Mutating an antibody against a prolyl isomerase

The target is a peptidyl-prolyl cis-trans isomerase, an enzyme that speeds rotation about peptide bonds preceding proline. The site spans strand residues, including its stretch from G95 to H99 as numbered below, and neighbouring loops.

Target sequence: MSTVKNGSSVKVHYRGTLNDGTEFDSSYERGETLDFQVGTGQMIPGFDSGVVGMTAGETKTITIEPEMGYGNVNPQAITEVAKTQFPDDFDFAIGATVHGQGPQGPIMAKILAENPDTIQLDFNHPLAGETLTFEVEMVEIS

Starting antibody Fv: VH: QVQLQQSGPDVVRPGVSVKISCKGSGYTFILYDMHWVKQSHAKSLEWIGVIDPLKGETKYNQKFKGKAAITVDKSSSTAYLELARLTSEDSAIYYCASEEWGTGNFYWGQGTSVTVSS VL: DIVLTQSPATLSVTPGDSVSLSCRASQTIDNVLHWYQQKSHESPRLLIKYASTLLSGIPSRFSGSGSGTDFTLSINSVETEDFGMYFCQQILIQPYTFGAGTKLELK

A model of the two together, with the target as the first chain:
């Protein structure tokens, strides 16, 4: 009976949910396992480390805090920008994507809030600050 | 490798509705905005609208409000475009296009032909 | 709506020629402009994003330049596989809009 270690090749089924219960991913819906080598950086750190010690046939709930997932919300990535910096017929709808060019390449943000003279742009990853919960079924360890 | 698989062609009578599907695979579906684009004869590409699958928020080109409805089923990684009260002007190829957050890359489905005939 | 005007409507060339395709926006869109290639019976393919960034897997003979209102797609030494339609798209202001396209065809 093997247990998962760094270097193990594994096949798993999983279901990922956010704090509000929203399912964001599922291997069951695709009808095939997620196959990866543990400890090689192929998965987000919390998922990768969370499967260590599992045995075949085991089901485990892995809770991943933001820092081991898609990162914490970075407050400095939330920026207030004057509406006058946008073209005349720009739509300031909350949740809309704003596209632009930064020094390091393309940038994307979501409109988080609209104020009288400004808008608040959020440049964080869409899942930043989210705690991720995975139900993982270990199918095979090689 | 983002893949978008659209439903097959439809031939329908005027006045009915059609619902086109677009199934995404090879990526985290809810992180990519899903756009729909109409291509009528030859060169006319028109943006219909977009859905944020994570939050369910939609935005439409005003031209298509009342004509198009964009929805998602997160559990099956599938987006839908429903077109109502079809006329011959709705005959076109309809594409889904997935926009990768952070990079701005767009990945296109193979297109779904809709033919409205009397 | 932002109007994108592409010119010329048709370019007839021989393989080996170098060409430039123009896209002019009715107002500034900074660099928020994409270029697509569409071959017969295929979906559009993103070639260049944000005016000048070549996507992975696109041949280096393609390049883009411009900002504001005037944009150019250049193809250095056209190959037979390059014939087809080329569209520009702006994604700065909804509704997002496309140009009417330039057809690149064999002379």
């Amino acid at each position: 009976m093997s247990t998962v270690k760094n270097g193990s090749s594994v096949k798993v089924h999983y279901r990922g949910t956010l704090n509000d219960g929203t399912e964001f991913d599922s291997s069951y819906e695709r009808g095939e396992t997620l196959d990866f080598q543990v400890g090689t950086g192929q998965m987000i750190p919390g998922f990768d480390s969370g499967v260590v010690g599992m045995t075949a046939g085991e089901t485990k709930t892995i809770t991943i805090e933001p820092e081991m997932g898609y990162g914490n919300v970075n407050p400095q990535a939330i920026t207030e920008v004057a509406k006058t910096q946008f073209p005349d017929d720009f739509d300031f709808a909350i949740g809309a994507t704003v596209h632009g060019q930064g020094p390091q390449g393309p940038i994307m943000a979501k409109i988080l809030a609209e104020n009288p003279d400004t808008i608040q742009l959020d440049f964080n990853h869409p899942l930043a600050g989210e705690t991720l919960t995975f139900e993982v079924e270990m199918v095979e360890i090689s | 490798q983002v893949q978008l698989q659209q439903s097959g062609p439809d031939v329908v009578r005027p006045g009915v509705s059609v619902k086109i599907s677009c199934k995404g695979s090879g990526y985290t579906f809810i992180l990519y905005d899903m756009h729909w684009v109409k291509q009528s004869h030859a060169k006319s590409l028109e943006w219909i609208g977009v859905i944020d699958p994570l939050k369910g928020e939609t935005k439409y080109n005003q031209k298509f409000k009342g004509k198009a409805a964009i929805t998602v089923d997160k559990s099956s990684s599938t987006a839908y475009l429903e077109l109502a009260r079809l006329t011959s002007e709705d005959s076109a190829i309809y594409y889904c296009a997935s926009e990768e957050w952070g990079t701005g890359n767009f990945y296109w489905g193979q297109g779904t032909s809709v033919t409205v005939s009397s | 709506d932002i109007v994108l005007t592409q010119s010329p409507a048709t370019l007839s060339v021989t393989p080996g020629d170098s060409v430039s395709l123009s896209c002019r926006a009715s107002q500034t869109i900074d660099n928020v402009l994409h270029w697509y290639q569409q071959k017969s019976h295929e979906s559009p393919r993103l070639l260049i994003k944000y005016a000048s960034t070549l996507l992975s897997g696109i041949p280096s003979r393609f390049s883009g330049s411009g900002s504001g209102t005037d944009f150019t797609l250049s193809i250095n030494s056209v190959e037979t596989e390059d014939f087809g339609m080329y569209f520009c798209q702006q994604i700065l202001i909804q509704p997002y809009t496309f140009g009417a396209g330039t057809k690149l065809e064999l002379k």

All structures and binding changes here come from computation, and none is measured. Antibody residues carry H: (heavy chain) or L: (light chain), and unprefixed residues are the target's. Numbering is sequential along each chain. Each mutant is compared with the parent, meaning the best design so far.

1. H:L31 in CDR-H1 packs on P126 and L127, and L:Y50 in CDR-L2 on H99 and P106. How do H:L31F and L:Y50H alter the predicted interaction? It is greatly diminished, and the parent stays. H:F31 exchanges P126 for H125, keeping L127, while L:H50 retains only P106. Phenylalanine may fit leucine's niche poorly, or polar histidine may be a weak partner for proline; the pair cannot be separated.

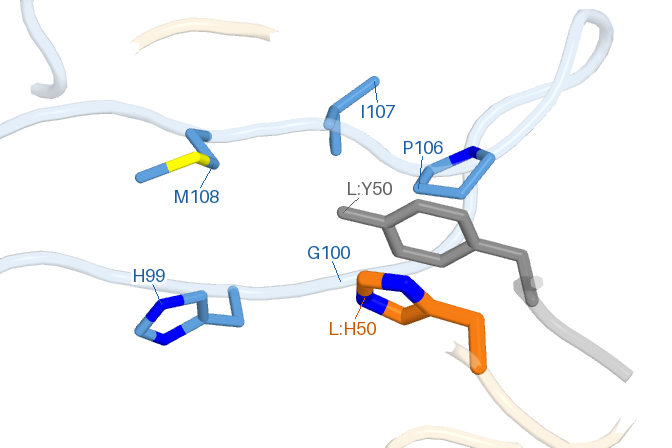
L:Y50H near H99 and P106, with the old side chain gray, the new one orange and target residues blue. Here and below, any dashes link polar atoms that lie close in one sampled model; a bond that most other predictions lack is treated as absent in the text.

2. H:D52 in CDR-H2 forms a salt bridge with K110, and L:L92 in CDR-L3 packs on P87. Do H:D52N and L:L92A favour or disfavour predicted binding? They disfavour it and are dropped. H:N52 hardly reaches K110, L:A92 only brushes F90, and L:Q27 loses its hydrogen bond to D89. Removing a charge and a hydrophobic contact probably outweighs new packing elsewhere on I94 and D91.

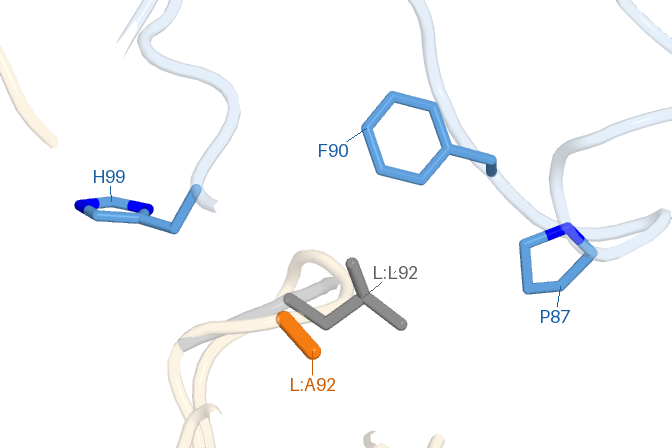
L:L92A with P87, F90 and H99.

3. H:T28 in CDR-H1 grazes F24 and D25, H:E57 in CDR-H2 grazes I94 and G95, and L:Y50 rests on H99 and P106. Are H:T28S, H:E57F and L:Y50I an upgrade? Yes, a predicted upgrade, and this mutant becomes the parent. H:S28 hydrogen-bonds to the F24 backbone, H:F57 covers A93 through A96, and L:I50 packs on Q101 and P106. An aromatic ring plausibly suits that nonpolar stretch better than glutamate, though the mutations share the credit. L:I50 also gives up H99, so that loss alone is unlikely to explain mutant 1.

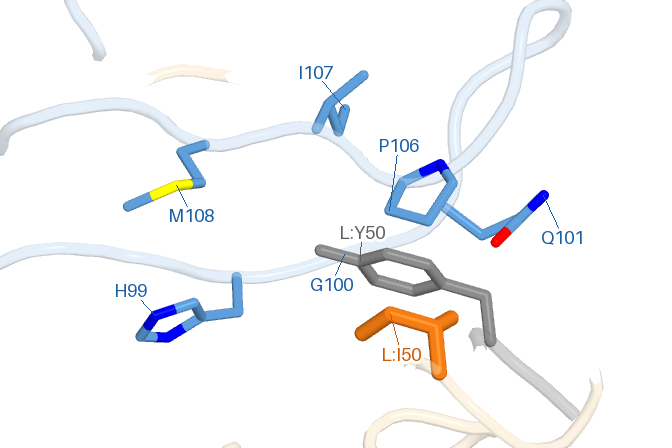
L:Y50I with H99, Q101 and P106.

4. In CDR-H1, H:I30 packs on T22 and F24, while H:D33 hydrogen-bonds to T97 and pairs with K110. What do H:I30T and H:D33A do to the modelled interaction? They diminish it, so neither is kept. H:T30 still packs on F24 and bonds to its backbone, but H:A33 has no stable partner and H:L54 leaves P126. As in mutant 2, removing an acid beside K110 is a likely cost.

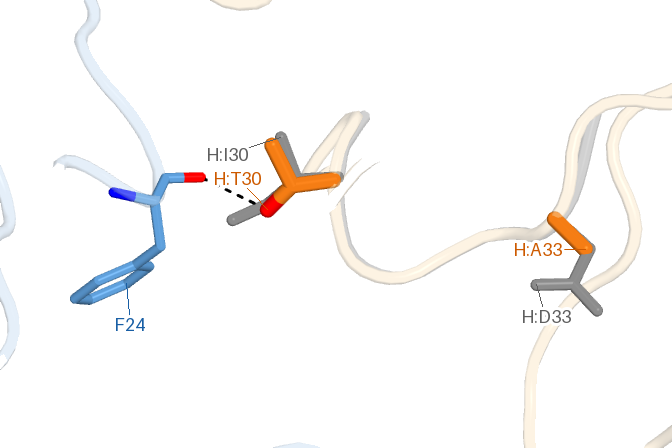
H:I30T and H:D33A with F24, the old binder overlaid on the new pose.

5. In CDR-H2, H:L54 lies against P126 and H:F57 against A93 through A96. Are H:L54V and H:F57N expected to help or hinder binding? They are expected to hinder it severely, and the parent stands. H:V54 makes no lasting contact and H:N57 merely skims G95. Valine seems too short, and asparagine too small and polar, to preserve the hydrophobic cover.

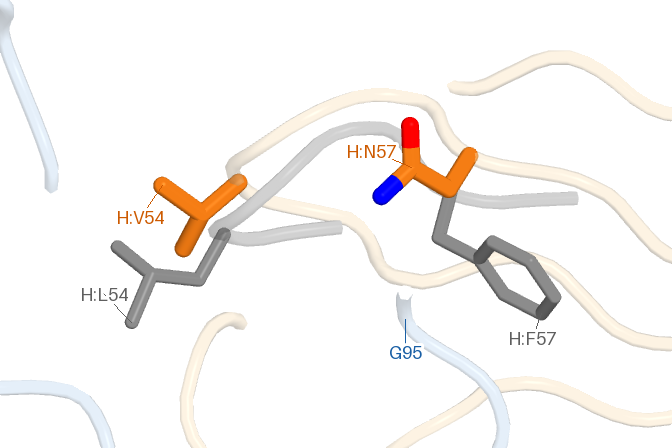
H:F57N and H:L54V with G95, the old binder overlaid on the new pose.

6. L:Q27 in CDR-L1 lightly touches P87 and D89, while L:I91 in CDR-L3 packs on H99 and bonds to it through the backbone. Do L:Q27W and L:I91L make an upgrade? Yes, in the prediction, and both enter the new parent. L:W27 packs along Q85, F86 and P87 and hydrogen-bonds to the Q85 backbone. L:L91 keeps only its backbone bond, and H:K59 swaps a salt bridge with D91 for a bond to that residue's backbone. The broad indole is the likelier contributor, although it is not tested alone.

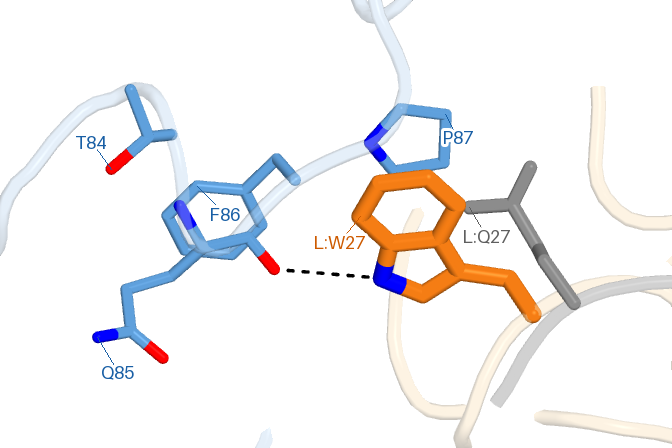
L:Q27W with T84 through P87, the old binder overlaid on the new pose.

7. H:G26 and H:Y27 in CDR-H1 just reach R30, and L:Q94 in CDR-L3 skims F90, A96 and T97. How does the computed interaction respond to H:G26D, H:Y27E and L:Q94Y? It weakens, and the mutant is discarded. L:Y94 packs on A96 and T97 and bonds to the latter, and H:K59 regains its salt bridge. However, neither new acid pairs with R30, and H:S28 loses a hydrogen bond to D25. Added negative charge near D25, or the loss of a flexible glycine, may unsettle the loop.

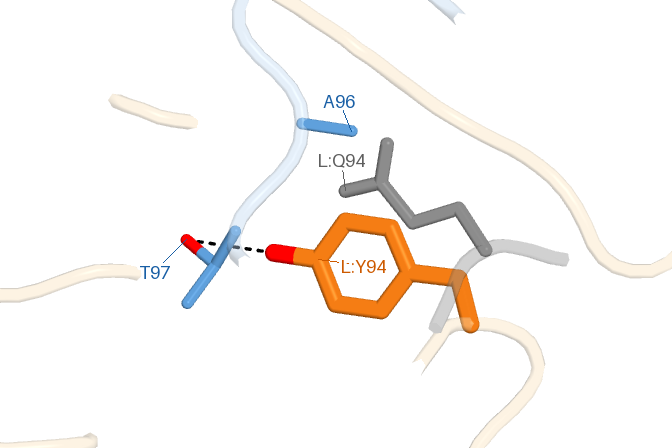
L:Q94Y with A96 and T97.

8. H:L31 packs on L127, and L:L91 holds H99 by a backbone hydrogen bond. Is predicted binding favoured by H:L31R and L:L91F? No, it is disfavoured, leaving the parent in place. L:F91 adds packing on H99, but H:R31 abandons L127 for F24, and the bond from H:S28 to D25 disappears. Together with mutant 1, this suggests that leucine suits the hydrophobic spot by L127 better than larger residues do.

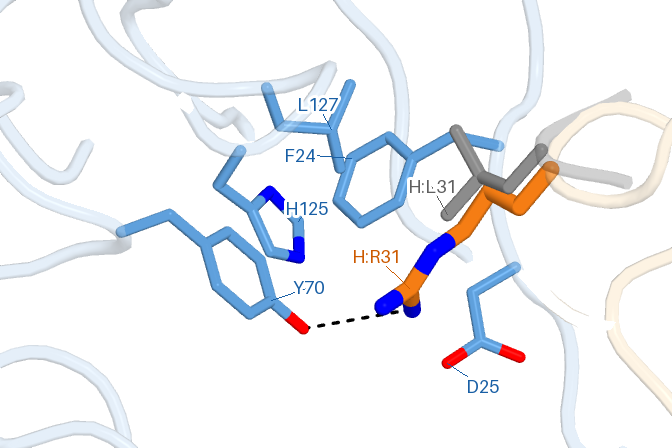
H:L31R with F24, D25, H125 and L127.

9. H:G102 in CDR-H3 brushes M108, and L:N31 in CDR-L1 hydrogen-bonds to Q101. Are H:G102Y and L:N31T an upgrade? No, more of a predicted sidegrade, so the parent remains. H:Y102 packs on I107, while L:T31 loses the bond and only grazes P106. The gain and loss may cancel, or both may matter little.

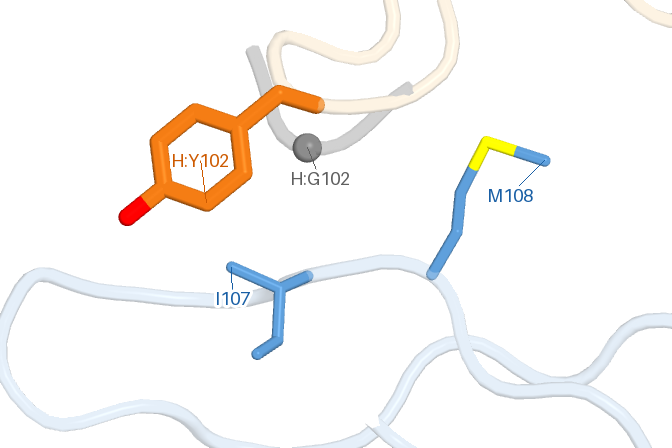
H:G102Y with I107 and M108.

10. H:Y27 makes glancing contact with R30, and L:N31 bonds to Q101. How do H:Y27F and L:N31D affect the modelled interaction? They leave it essentially unaltered and are not adopted. H:F27 still grazes R30, and L:D31 keeps the bond to Q101. The tyrosine hydroxyl appears dispensable, and aspartate can accept a hydrogen bond much as asparagine does.

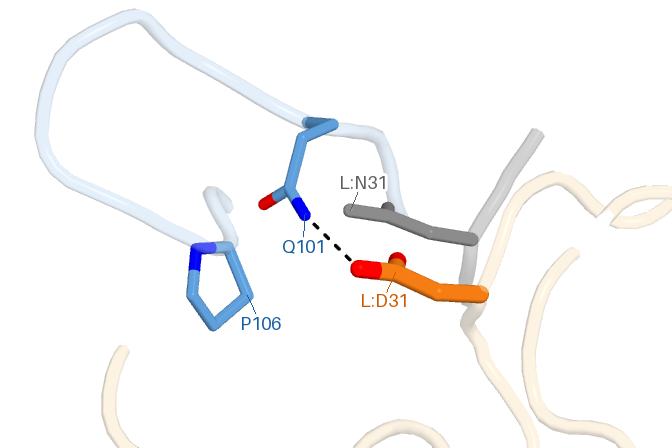
L:N31D with Q101 and P106.

11. H:S28 packs on D25 and hydrogen-bonds to it and to the F24 backbone, while H:K59 in CDR-H2 bonds to the D91 backbone. Do H:S28F and H:K59F favour binding in the model? They disfavour it, and the parent is retained. The pose shifts, and H:F28 packs on D25 without serine's bonds. H:F59 settles on A93, G95 and A96 as H:F57 loses A93, I94 and A96. The rings seem to compete for one patch, so polar contacts are surrendered for little gain.

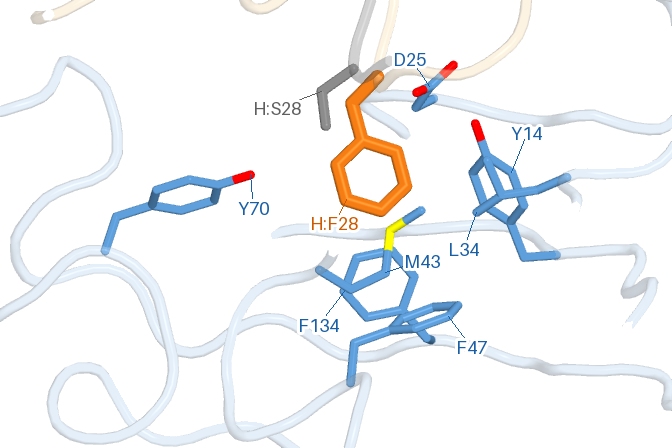
H:S28F with target residues including Y14, D25 and Y70, the old binder overlaid on the new pose.

12. H:I30 rests on F24, and L:I50 on P106. Do H:I30V and L:I50F count as an upgrade? Yes, a computed upgrade, giving a new parent. H:V30 packs on T22 and F24, and L:F50 stays on P106. Framework residue H:K74 gains a hydrogen bond to T22 and L:L91 packs on H99, while H:D33 loses its bond to T97. Valine may allow a closer fit and phenylalanine may cover proline well, but these small contact changes do not settle the cause.

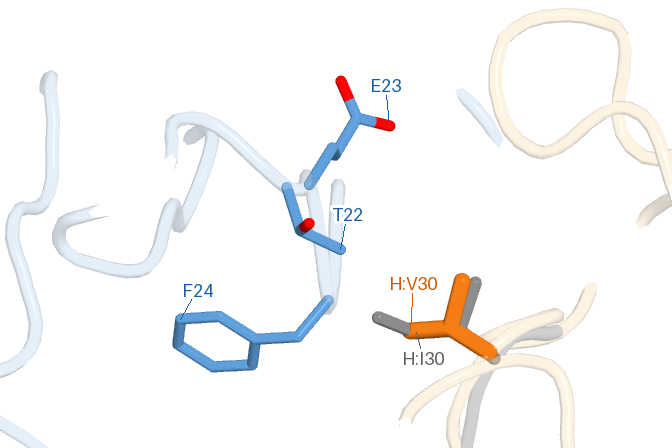
H:I30V with T22, E23 and F24.

13. H:L54 packs on P126, and L:L92 shares a backbone-to-backbone hydrogen bond with H99. How do H:L54F and L:L92Y change the predicted interaction? It is diminished, and both are dropped. Yet H:F54 reaches L18, P126 and L127, and L:Y92 keeps its bond while packing on F86 and bonding to the Q85 backbone. The contacts do not explain this result, though the bulkier rings could introduce strain.

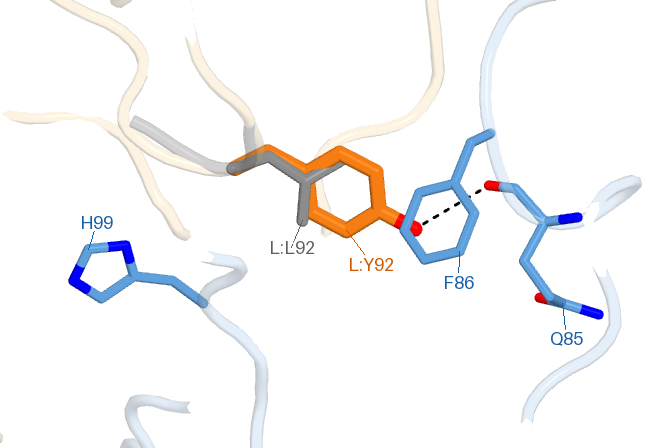
L:L92Y with Q85, F86 and H99.

14. H:S28 now hydrogen-bonds to D25, R30 and the F24 backbone, and L:N31 to Q101. Do H:S28R and L:N31H favour or disfavour predicted binding? They do neither appreciably, so the parent stays. H:R28 packs on D25 and bonds to Y70, L:H31 scarcely meets Q101, and L:Q94 loses a bond to the T97 backbone. Arginine's new bond may partly replace serine's, and, as in mutant 9, the bond to Q101 looks expendable.

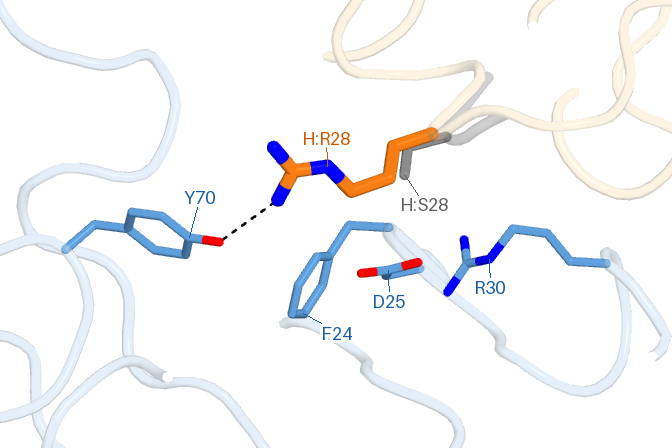
H:S28R with F24, D25, R30 and Y70.

The best design is mutant 12, which carries H:T28S, H:I30V, H:E57F, L:Q27W, L:Y50F and L:I91L. It is predicted to bind far better than the start, and its modelled interface is confident.

Final sequence: VH: QVQLQQSGPDVVRPGVSVKISCKGSGYSFVLYDMHWVKQSHAKSLEWIGVIDPLKGFTKYNQKFKGKAAITVDKSSSTAYLELARLTSEDSAIYYCASEEWGTGNFYWGQGTSVTVSS VL: DIVLTQSPATLSVTPGDSVSLSCRASWTIDNVLHWYQQKSHESPRLLIKFASTLLSGIPSRFSGSGSGTDFTLSINSVETEDFGMYFCQQLLIQPYTFGAGTKLELK

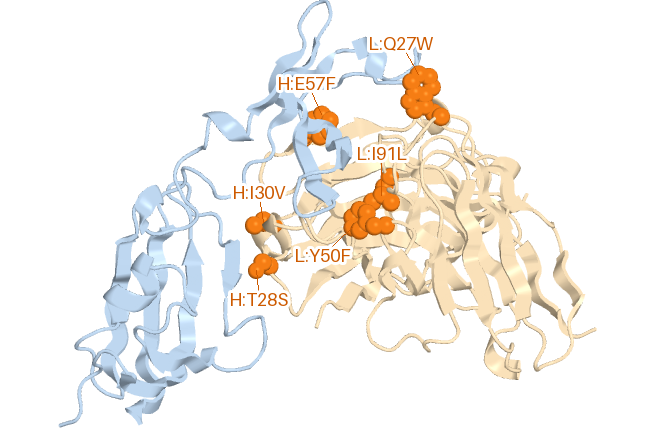
The whole final complex, with the target pale blue, the binder pale orange and side chains that differ from the start as orange spheres.

What does this target want? The mutations always come in groups, so each preference is an inference. The predictions favour aromatic cover at H:57 over A93 through A96, at L:27 over F86 and P87, and at L:50 over P106. They favour a compact hydrophobe at H:30 against T22 and F24, and leucines at H:31 and H:54 against L127 and P126. Acids at H:33 and H:52 pair with K110, and H:28 does best with a hydrogen-bonding side chain beside D25. The leucines at L:91 and L:92 hold H99 through their backbones, while the unvaried H:E99, H:W101 and L:I93 add contacts around H99, M108 and F86. Position L:31 appears tolerant.

The predictions weigh against neutralising the acids beside K110, adding acids at H:26 and H:27, and placing a competing ring at H:59. They also discourage shrinking or enlarging the leucines at H:54 and L:92, or enlarging the one at H:31. Bulk seems to pay on uncovered nonpolar surface, but more contacts alone do not ensure better predicted binding.